# Helices Against a Tryptophan–Phenylalanine Loop: A Case Study of a Phosphoesterase Binder

The target is a phosphoesterase from Candidatus Bathyarchaeota archaeon, and the sequence used may be a single domain of it.

Target sequence: MTKMLIIGDTHIPERAERISLEIEKYLRNHEFNLVLCTGDLTSAKILSFLESIAKTYCVLGNMDDLDLPSEIKFRINELKIGIIHGDQIYPRGDERKLLNKAIENDLDVIISGHTHRLSIKEKKIHNKKVLLLNPGSATGVWSGGNASFIPSFIDITVSNEKIEGRALELYGRRFNITYFSFIKAT

Starting binder sequence: QRRRNRREFRRIQRNFRDLYENMQERFFGAVRRGDGREAAFLYRPHAEQFEFLFRRLARFLRRLQ

Computed backbone of the complex, before any changes:
């Protein structure tokens, strides 16, 4: 079983001073094997913080000035996972274009950010299912669009061809947790 | 130093532009729809975020002196 943190769009220090104590406590009280980061950090200190939690795959966001790849693809068990920031997708967050990118890259899961709005969507085309994940903004800061203003991130566990996940939203000092699952279709 | 200052100023401008666009879509959108609860929820975050950016702009201007 592989536990993964999915997080991004912190925009520290340009839009927020820090990740909240509530989120930091959650991240330190849970064990992760991997961190999947959607970018727009924009500080190298935030990247170092994420690396202190677990091995980190981080993509370059449109506001970043860091030495990061624009896209990452990797495999966990039988699941093919891709990460992009999402500024490649116009209009921002367009689900059809995200799905098309996942299909073109033979992905089971595509992870994106940029919108600052948490989203979990399962899409089906022909005989394939694709999970579209967006962790939103861990600091709940603005975007150039329809940001939620709610700090959020995603916590998943991958076993075989199954994902069990929690999407966490911080309202004040309390987490609202949405549970989801995904099973690769044959 | 001049190049670094110009770059930082452009980034500050971009952050203000993004916040204004977010405000237009979210906050003023709610006001136009008559969604008073959503507008009230959004007022404080937008006010705080503008305050954050003005403090950042003030720090930048002090460094130019």
């Amino acid at each position: 079983m592989t536990k993964m943190l999915i997080i991004g769009d912190t925009h520290i220090p340009e839009r927020a001073e820090r990740i909240s104590l509530e989120i930091e406590k959650y991240l330190r009280n849970h064990e992760f094997n991997l961190v999947l980061c959607t970018g727009d950090l924009t500080s190298a200190k935030i990247l170092s913080f994420l690396e202190s939690i677990a091995k980190t795959y981080c993509v370059l966001g449109n506001m970043d000035d860091l030495d990061l790849p624009s896209e990452i693809k990797f495999r966990i068990n039988e699941l093919k996972i891709g990460i992009i920031h999402g500024d490649q997708i116009y209009p921002r967050g367009d689900e059809r274009k995200l799905l098309n990118k996942a299909i073109e890259n033979d992905l089971d899961v595509i992870i994106s950010g940029h919108t600052h709005r948490l989203s979990i969507k399962e899409k089906k085309i022909h005989n394939k299912k694709v999970l579209l994940l967006n962790p939103g903004s861990a600091t709940g800061v603005w975007s150039g669009g329809n940001a939620s203003f709610i700090p959020s991130f995603i916590d998943i566990t991958v076993s075989n061809e199954k994902i069990e996940g929690r999407a966490l939203e911080l309202y004040g000092r309390r987490f609202n947790i949405t549970y989801f699952s995904f099973i690769k279709a044959t | 130093q001049r190049r670094r200052n110009r770059r930082e100023f452009r980034r500050i401008q971009r952050n203000f532009r993004d916040l204004y666009e977010n405000m237009q879509e979210r906050f003023f959108g709610a006001v136009r729809r008559g969604d008073g609860r959503e507008a009230a929820f959004l007022y404080r975050p937008h006010a705080e975020q503008f305050e954050f950016l003005f403090r950042r702009l003030a720090r930048f201007l002090r460094r130019l002196q």

Every structure and every binding outcome described here was computed, and none was measured in the laboratory.

## Helix 1 beside Glu14, Arg15 and Trp142

The first design carries two mutations in helix 1 of the binder: alanine in place of Arg11 and aspartate in place of Asn22. Arg11 forms a salt bridge with target Glu14, and its side chain also packs against target Met63 and hydrogen-bonds to that residue's backbone. Asn22 lies against target Trp142, Ser143 and Phe149, while its side chain hydrogen-bonds to the backbone of Ser143 and Gly145. Predicted binding is reduced, and the starting design remains the current lead. Ala11 has no lasting contact with the target, and Asp22 makes only slight contact with Ser143, Gly145 and Phe149. Alanine is too short and too nonpolar to replace arginine's charge pairing, which probably contributes, but the two mutations are not separated.

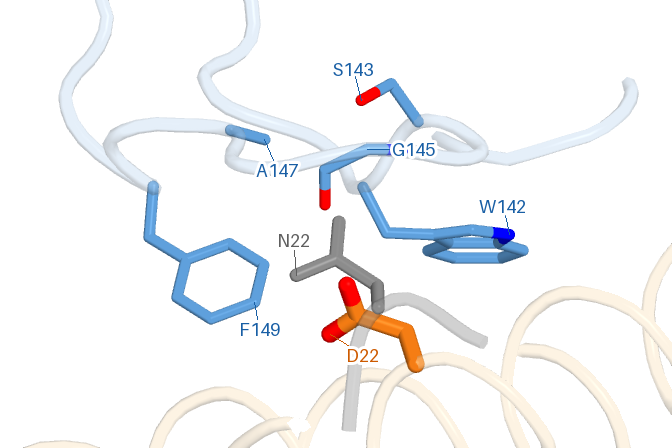
Aspartate in place of binder Asn22, with the old side chain in gray, the new one in orange, and target residues Trp142, Ser143, Gly145, Ala147 and Phe149 in blue. Here and below, any dashes link polar atoms that lie close in one sampled model; the description keeps to bonds found in a majority of the models.

Another design puts aspartate in place of Asn15 in helix 1 and arginine in place of Pro45 in helix 2. Asn15 packs against target Arg15 and hydrogen-bonds to it through its side chain, while its own backbone hydrogen-bonds to target Trp142. Pro45 simply packs on target Phe149. This design ranks higher than the starting one and becomes the current lead, so both mutations are carried forward. Asp15 now packs on Trp142, with no salt bridge to target Arg15 in the model. Arg45 keeps the packing on Phe149 and adds side-chain hydrogen bonds to the backbone of target Gly140 and Phe149. These new bonds are a likely source of the gain, though the pair was tested only together. The gain comes despite losses elsewhere: binder Arg11 no longer touches Met63, and binder Asp18 gives up a salt bridge with target Arg15.

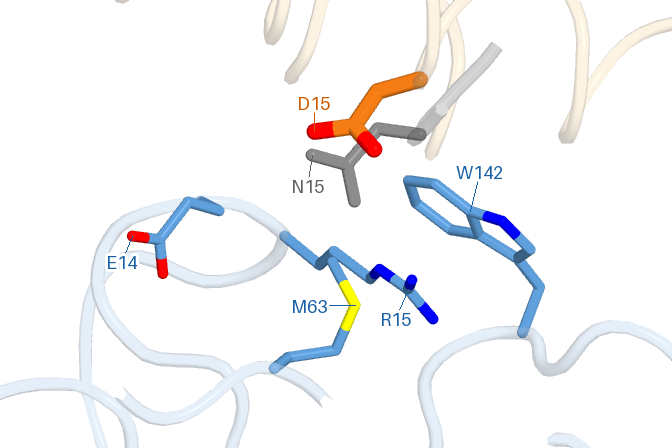
Aspartate in place of binder Asn15, shown with target residues Glu14, Arg15, Met63 and Trp142.

The same two positions change again with leucine in place of Asp15 and valine in place of Arg45. In the current lead, Asp15 packs on target Trp142, and Arg45 combines packing on Phe149 with hydrogen bonds to the backbone of Gly140 and Phe149. Predicted affinity falls sharply, and the lead is kept. Leu15 only grazes target Glu14, Arg15 and Trp142. Val45 still packs on Phe149 but makes none of the hydrogen bonds, as expected of a side chain with no polar group. That loss may explain much of the fall, although the change at position 15 could share in it.

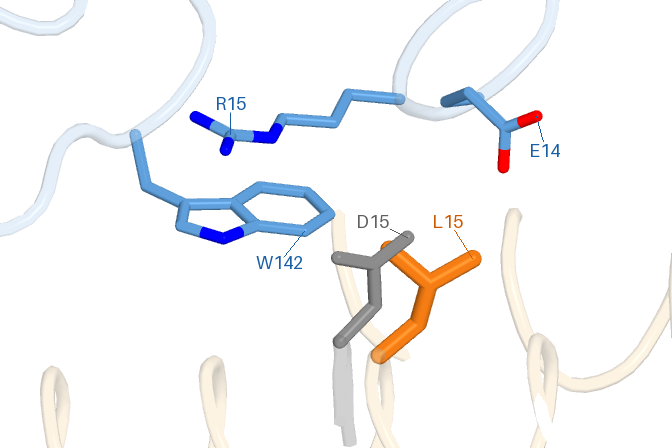
Leucine in place of binder Asp15, shown with target residues Glu14, Arg15 and Trp142.

## Around Phe149 and the Asn146 turn

Two mutations in helix 2 come next: phenylalanine in place of Leu42 and histidine in place of Arg56. Leu42 packs on target Phe149. Arg56 packs on target Glu14 and hydrogen-bonds to its backbone through the side chain. The double mutation is predicted to destabilize the complex by a large margin, and it is not adopted. Phe42 still packs on Phe149, so its listed contact is unchanged, while His56 is left with only a faint contact to Glu14. Histidine is shorter than arginine and less reliably charged, which may weaken this edge of the interface. Whether the larger ring at position 42 also does harm cannot be told from this pair.

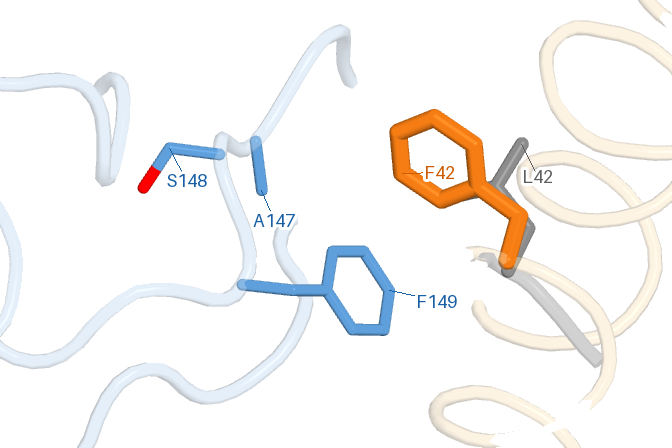
Phenylalanine in place of binder Leu42, shown with target residues Ala147, Ser148 and Phe149.

A single mutation places leucine in place of Asp18 in helix 1. In the current lead, Asp18 has only a marginal contact with target Trp142. The mutant is expected to be a weaker binder, and Asp18 stays. Yet Leu18 packs properly on Trp142, and binder Arg26 gains packing on Phe149. The contacts therefore do not explain the result; added greasy contact at this position is simply not rewarded.

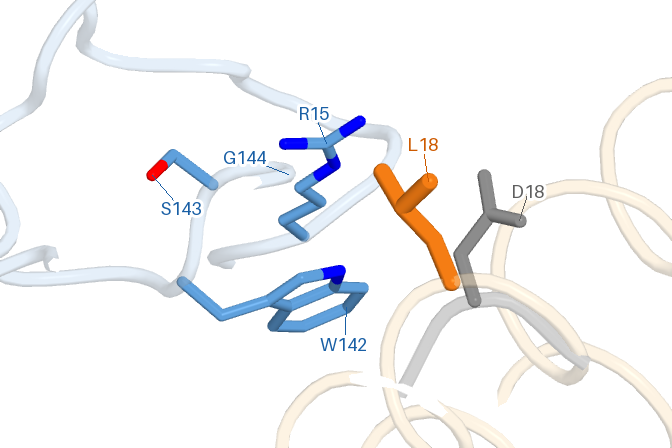
Leucine in place of binder Asp18, shown with target residues Arg15, Trp142, Ser143 and Gly144.

Lysine in place of Arg26, in helix 1, is paired with methionine in place of Arg45, in helix 2. Arg26 packs on target Asn146, hydrogen-bonds to it and to the backbone of Ala147, and sits close to target Arg117, which has the same charge. Arg45 has the hydrogen bonds to Gly140 and Phe149 already described. The pair ranks lower than the current lead, which is retained. Lys26 preserves the hydrogen bonds of Arg26 and also packs on Ser148, whereas Met45 keeps only the packing on Phe149. Methionine's inability to replace arginine's hydrogen bonds is a plausible reason, but the pair does not isolate it.

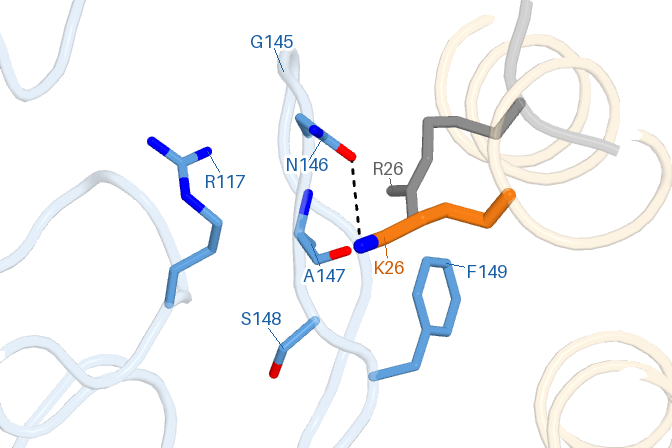
Lysine in place of binder Arg26, shown with target residues Arg117, Gly145, Asn146, Ala147, Ser148 and Phe149.

## The glycine turn and the Trp142 face

Here arginine takes the place of Glu25 in helix 1, and valine takes the place of Phe52 in helix 2. Glu25 has no lasting contact in the current lead, while Phe52 spreads over target Glu14, Arg15, Ala16 and Glu17. Predicted binding is improved, and both mutations pass into the new lead. Arg25 hydrogen-bonds through its side chain to the backbone of target Gly144 and Gly145. Val52 covers less than phenylalanine did, touching only Arg15 and Ala16, and binder Asn22 loses its hydrogen bond to Gly145. The new bonds of Arg25 probably outweigh these losses, though the separate effect of Val52 remains unknown.

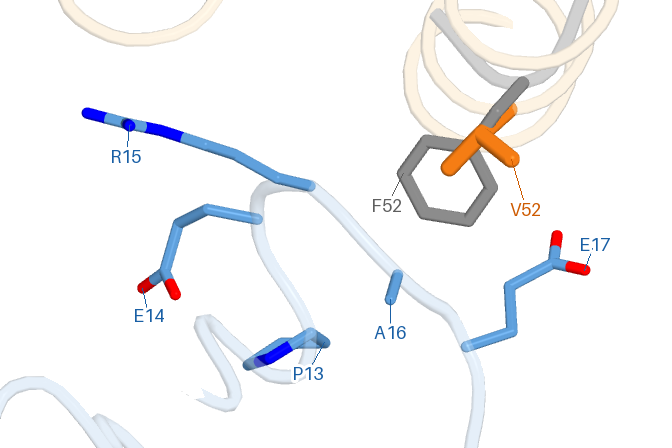
Valine in place of binder Phe52, shown with target residues Pro13, Glu14, Arg15, Ala16 and Glu17.

Another pair combines isoleucine in place of Leu19, in helix 1, with arginine in place of Gln49, in helix 2. Leu19 packs on target Trp142, and Gln49 packs on Trp142 and Val141. This design ranks far lower, so neither mutation is kept. The prediction does not settle on a dependable placement for the binder, and no contacts can be read for either new residue. The cause, and the share of each mutation in it, stay open.

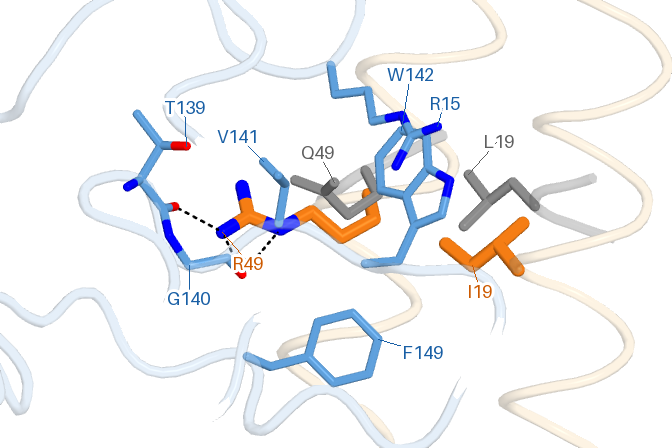
Arginine in place of binder Gln49 and isoleucine in place of binder Leu19, shown with target residues Arg15, Thr139, Gly140, Val141, Trp142 and Phe149.

Position 26 is now changed alone, with glutamine in place of Arg26. In the current lead, Arg26 packs on target Asn146 and Phe149 and hydrogen-bonds to the backbone of Ala147, with the like charge of target Arg117 nearby. The mutation is predicted to stabilize the complex, and it becomes part of the lead. Gln26 keeps both the packing and the hydrogen bond. Because glutamine is neutral, the likely benefit is relief from repulsion by Arg117. Around it, binder Asn22 regains its hydrogen bond to the backbone of Gly145, and Arg25 adds one to the backbone of Ser143.

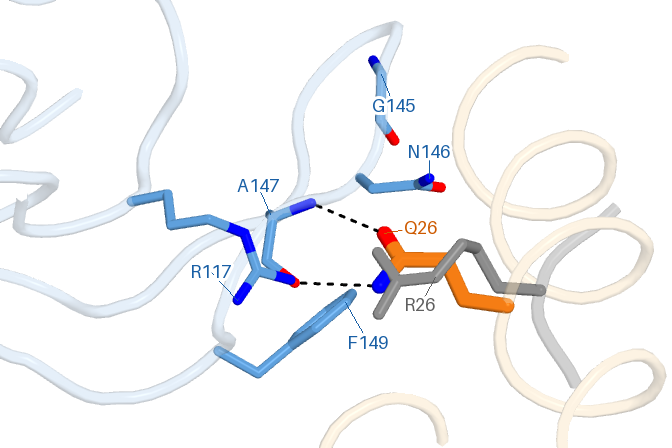
Glutamine in place of binder Arg26, shown with target residues Arg117, Gly145, Asn146, Ala147 and Phe149.

Two helix 1 mutations then bring phenylalanine in place of Leu19 and valine in place of Asn22. Leu19 packs on target Trp142. Asn22 packs on Trp142 and Phe149 and hydrogen-bonds to the backbone of Ser143 and Gly145. Predicted affinity falls, leaving the lead as it was. Phe19 reaches both Trp142 and Phe149, and Val22 also packs on both, but the hydrogen bonds of Asn22 disappear. Valine has no polar group to replace them, which is a reasonable explanation for the fall, with the effect of Phe19 unresolved.

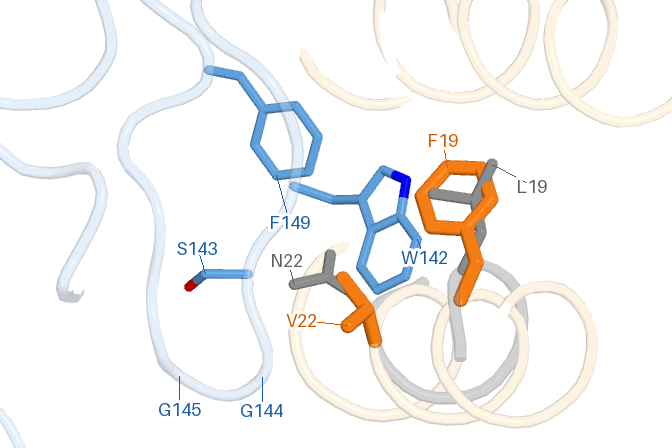
Valine in place of binder Asn22 and phenylalanine in place of binder Leu19, shown with target residues Trp142, Ser143, Gly144, Gly145 and Phe149.

This design has aspartate in place of Arg25, in helix 1, and glutamine in place of Arg55, in helix 2. Arg25 packs on target Gly145 and hydrogen-bonds to Asn146 and to the backbone of Ser143, Gly144 and Gly145. Arg55 forms a salt bridge with target Glu17. The result is a much weaker predicted binder, and both arginines are retained. Asp25 has no lasting contact, and Gln55 only brushes Glu17. Aspartate is much shorter than arginine, and glutamine lacks the charge for a salt bridge, so both changes may contribute.

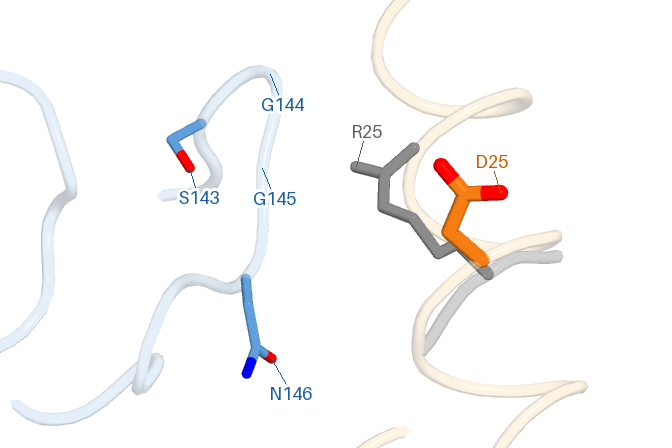
Aspartate in place of binder Arg25, shown with target residues Ser143, Gly144, Gly145 and Asn146.

## Phe149, Ile150 and the Glu17 edge

Glutamate in place of Asp18, in helix 1, is combined with leucine in place of Phe41, in helix 2. Asp18 still has only a marginal contact with target Trp142, while Phe41 packs on target Phe149 and Ile150. The pair is predicted to bind less well than the lead, which does not change. Glu18 makes slight contact with Arg15 and Trp142, and Leu41 has no lasting contact at all. Leucine lacks the broad aromatic ring of phenylalanine, which may be why the packing is lost. The longer acid at position 18 cannot be judged separately.

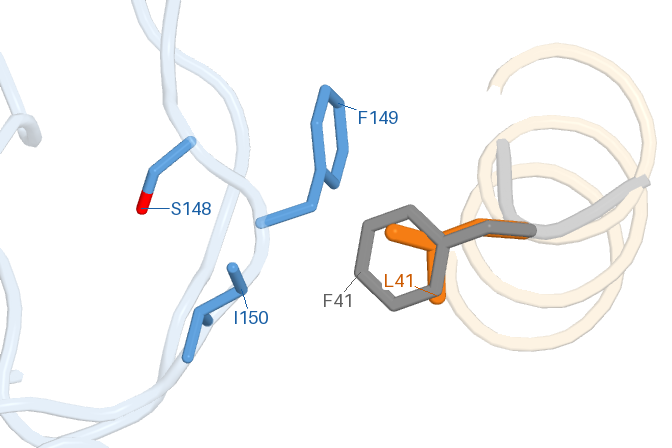
Leucine in place of binder Phe41, shown with target residues Ser148, Phe149 and Ile150.

At position 26, leucine is tried alone in place of Gln26. Gln26 packs on target Asn146 and Phe149 and hydrogen-bonds to the backbone of Ala147. The complex is predicted to be strongly destabilized, and Gln26 is kept. Leu26 makes only light contact with Gly145, Asn146 and Phe149, and binder Arg25 loses its hydrogen bonds to Ser143 and Asn146. A leucine side chain cannot form the hydrogen bond to Ala147, a likely part of the penalty.

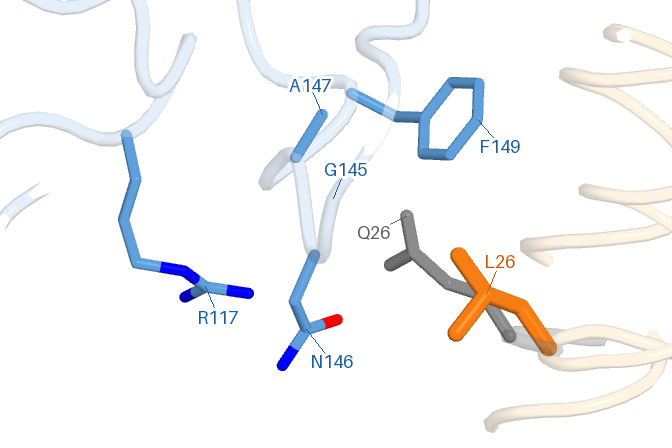
Leucine in place of binder Gln26, shown with target residues Arg117, Gly145, Asn146, Ala147 and Phe149.

In helix 2, tryptophan in place of Arg45 is joined by phenylalanine in place of His46. Arg45 packs on target Phe149 and hydrogen-bonds to the backbone of Thr139, Gly140 and Phe149; His46 packs on Phe149. The aromatic pair ranks far below the lead and is set aside. Trp45 packs on Val141, Trp142 and Phe149, and Phe46 retains its packing on Phe149. Even so, the hydrogen bonds of Arg45 are gone, and extra aromatic surface does not appear to compensate for them.

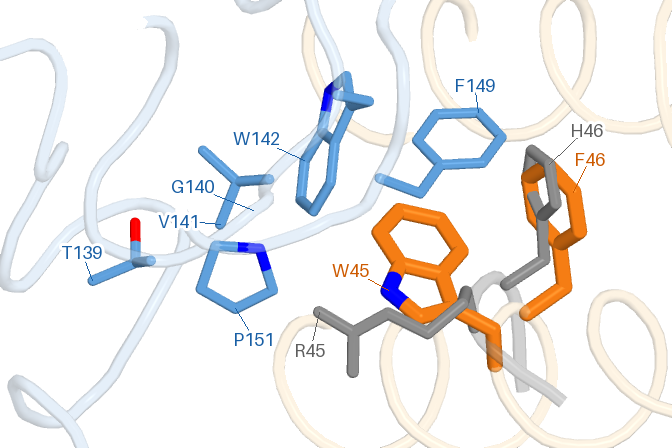
Tryptophan in place of binder Arg45 and phenylalanine in place of binder His46, shown with target residues Thr139, Gly140, Val141, Trp142, Phe149 and Pro151.

Leucine in place of Arg45 tests the position by itself. The residue it replaces holds the same packing and backbone hydrogen bonds as before. Predicted affinity drops by a large amount, and Arg45 remains in the lead. Leu45 packs on target Phe149 but forms no hydrogen bond. With no other mutation present, the fall can be assigned to this substitution, and the loss of arginine's polar reach is the likeliest reason.

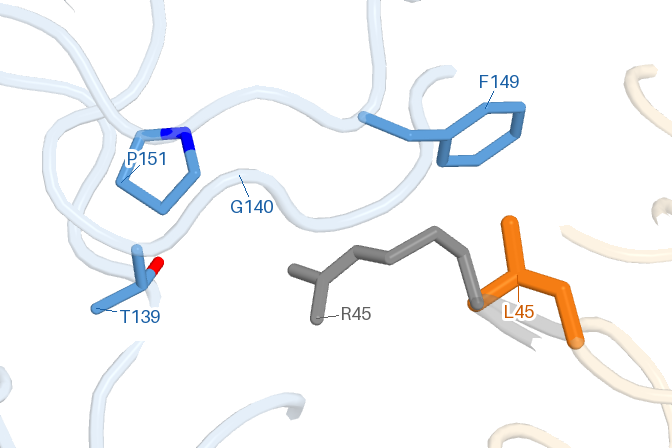
Leucine in place of binder Arg45, shown with target residues Thr139, Gly140, Phe149 and Pro151.

Farther along helix 2, leucine stands in place of Arg55 and asparagine in place of Arg59. Both arginines form salt bridges with target Glu17. Predicted binding is reduced, and neither mutation is adopted. Leu55 barely reaches Glu17, and Asn59 has no lasting contact. Neither new side chain carries a positive charge, so the loss of charge pairing with Glu17 is a likely cause, though the share of each arginine is unknown.

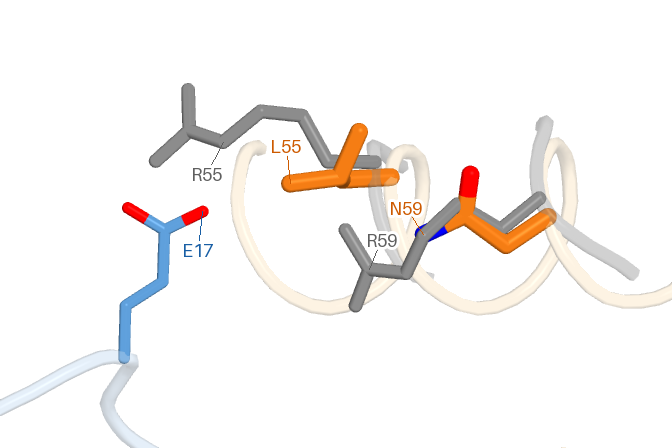
Leucine in place of binder Arg55 and asparagine in place of binder Arg59, shown with target residue Glu17.

## The best design and what the target favors

The best design is the lead established by glutamine at position 26. Relative to the start it carries Asp15, Arg25, Gln26, Arg45 and Val52, and it ranks far higher in the predictions.

Best binder sequence: QRRRNRREFRRIQRDFRDLYENMQRQFFGAVRRGDGREAAFLYRRHAEQFEVLFRRLARFLRRLQ

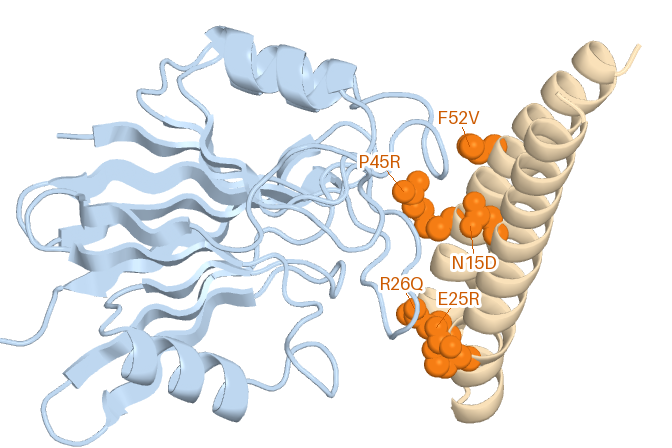
The whole complex, with the target in pale blue, the binder in pale orange, and the side chains that differ from the start as orange spheres.

The predictions favor a binder that packs on Trp142 and Phe149 while also hydrogen-bonding to the exposed backbone of the loop around them. Position 45 shows this most clearly. Arginine does both jobs there, and leucine, tested alone, is much worse; valine, methionine and tryptophan also accompany losses, though always beside another mutation. Position 26 wants a polar, neutral side chain: glutamine improves on arginine near Arg117, and leucine is strongly disfavored.

Arginine at position 25 suits the backbone of the Ser143–Gly145 turn, and asparagine at position 22 suits the same stretch, but the evidence for both comes from paired mutations. Phenylalanine at position 41, and leucine at positions 19 and 42, supply packing that no tested replacement is shown to better. At the other edge, arginines at positions 55 and 59 fit the negative charge of Glu17, and Arg56 fits beside Glu14, again without separate tests. Aspartate at position 18 is favored over leucine, for reasons the contacts do not reveal. The benefits of Asp15 and Val52 are likewise unproven on their own.

What to avoid is trading hydrogen-bonding side chains for greasy ones merely to gain packing, placing positive charge near Arg117 without need, and removing positive charge opposite Glu17.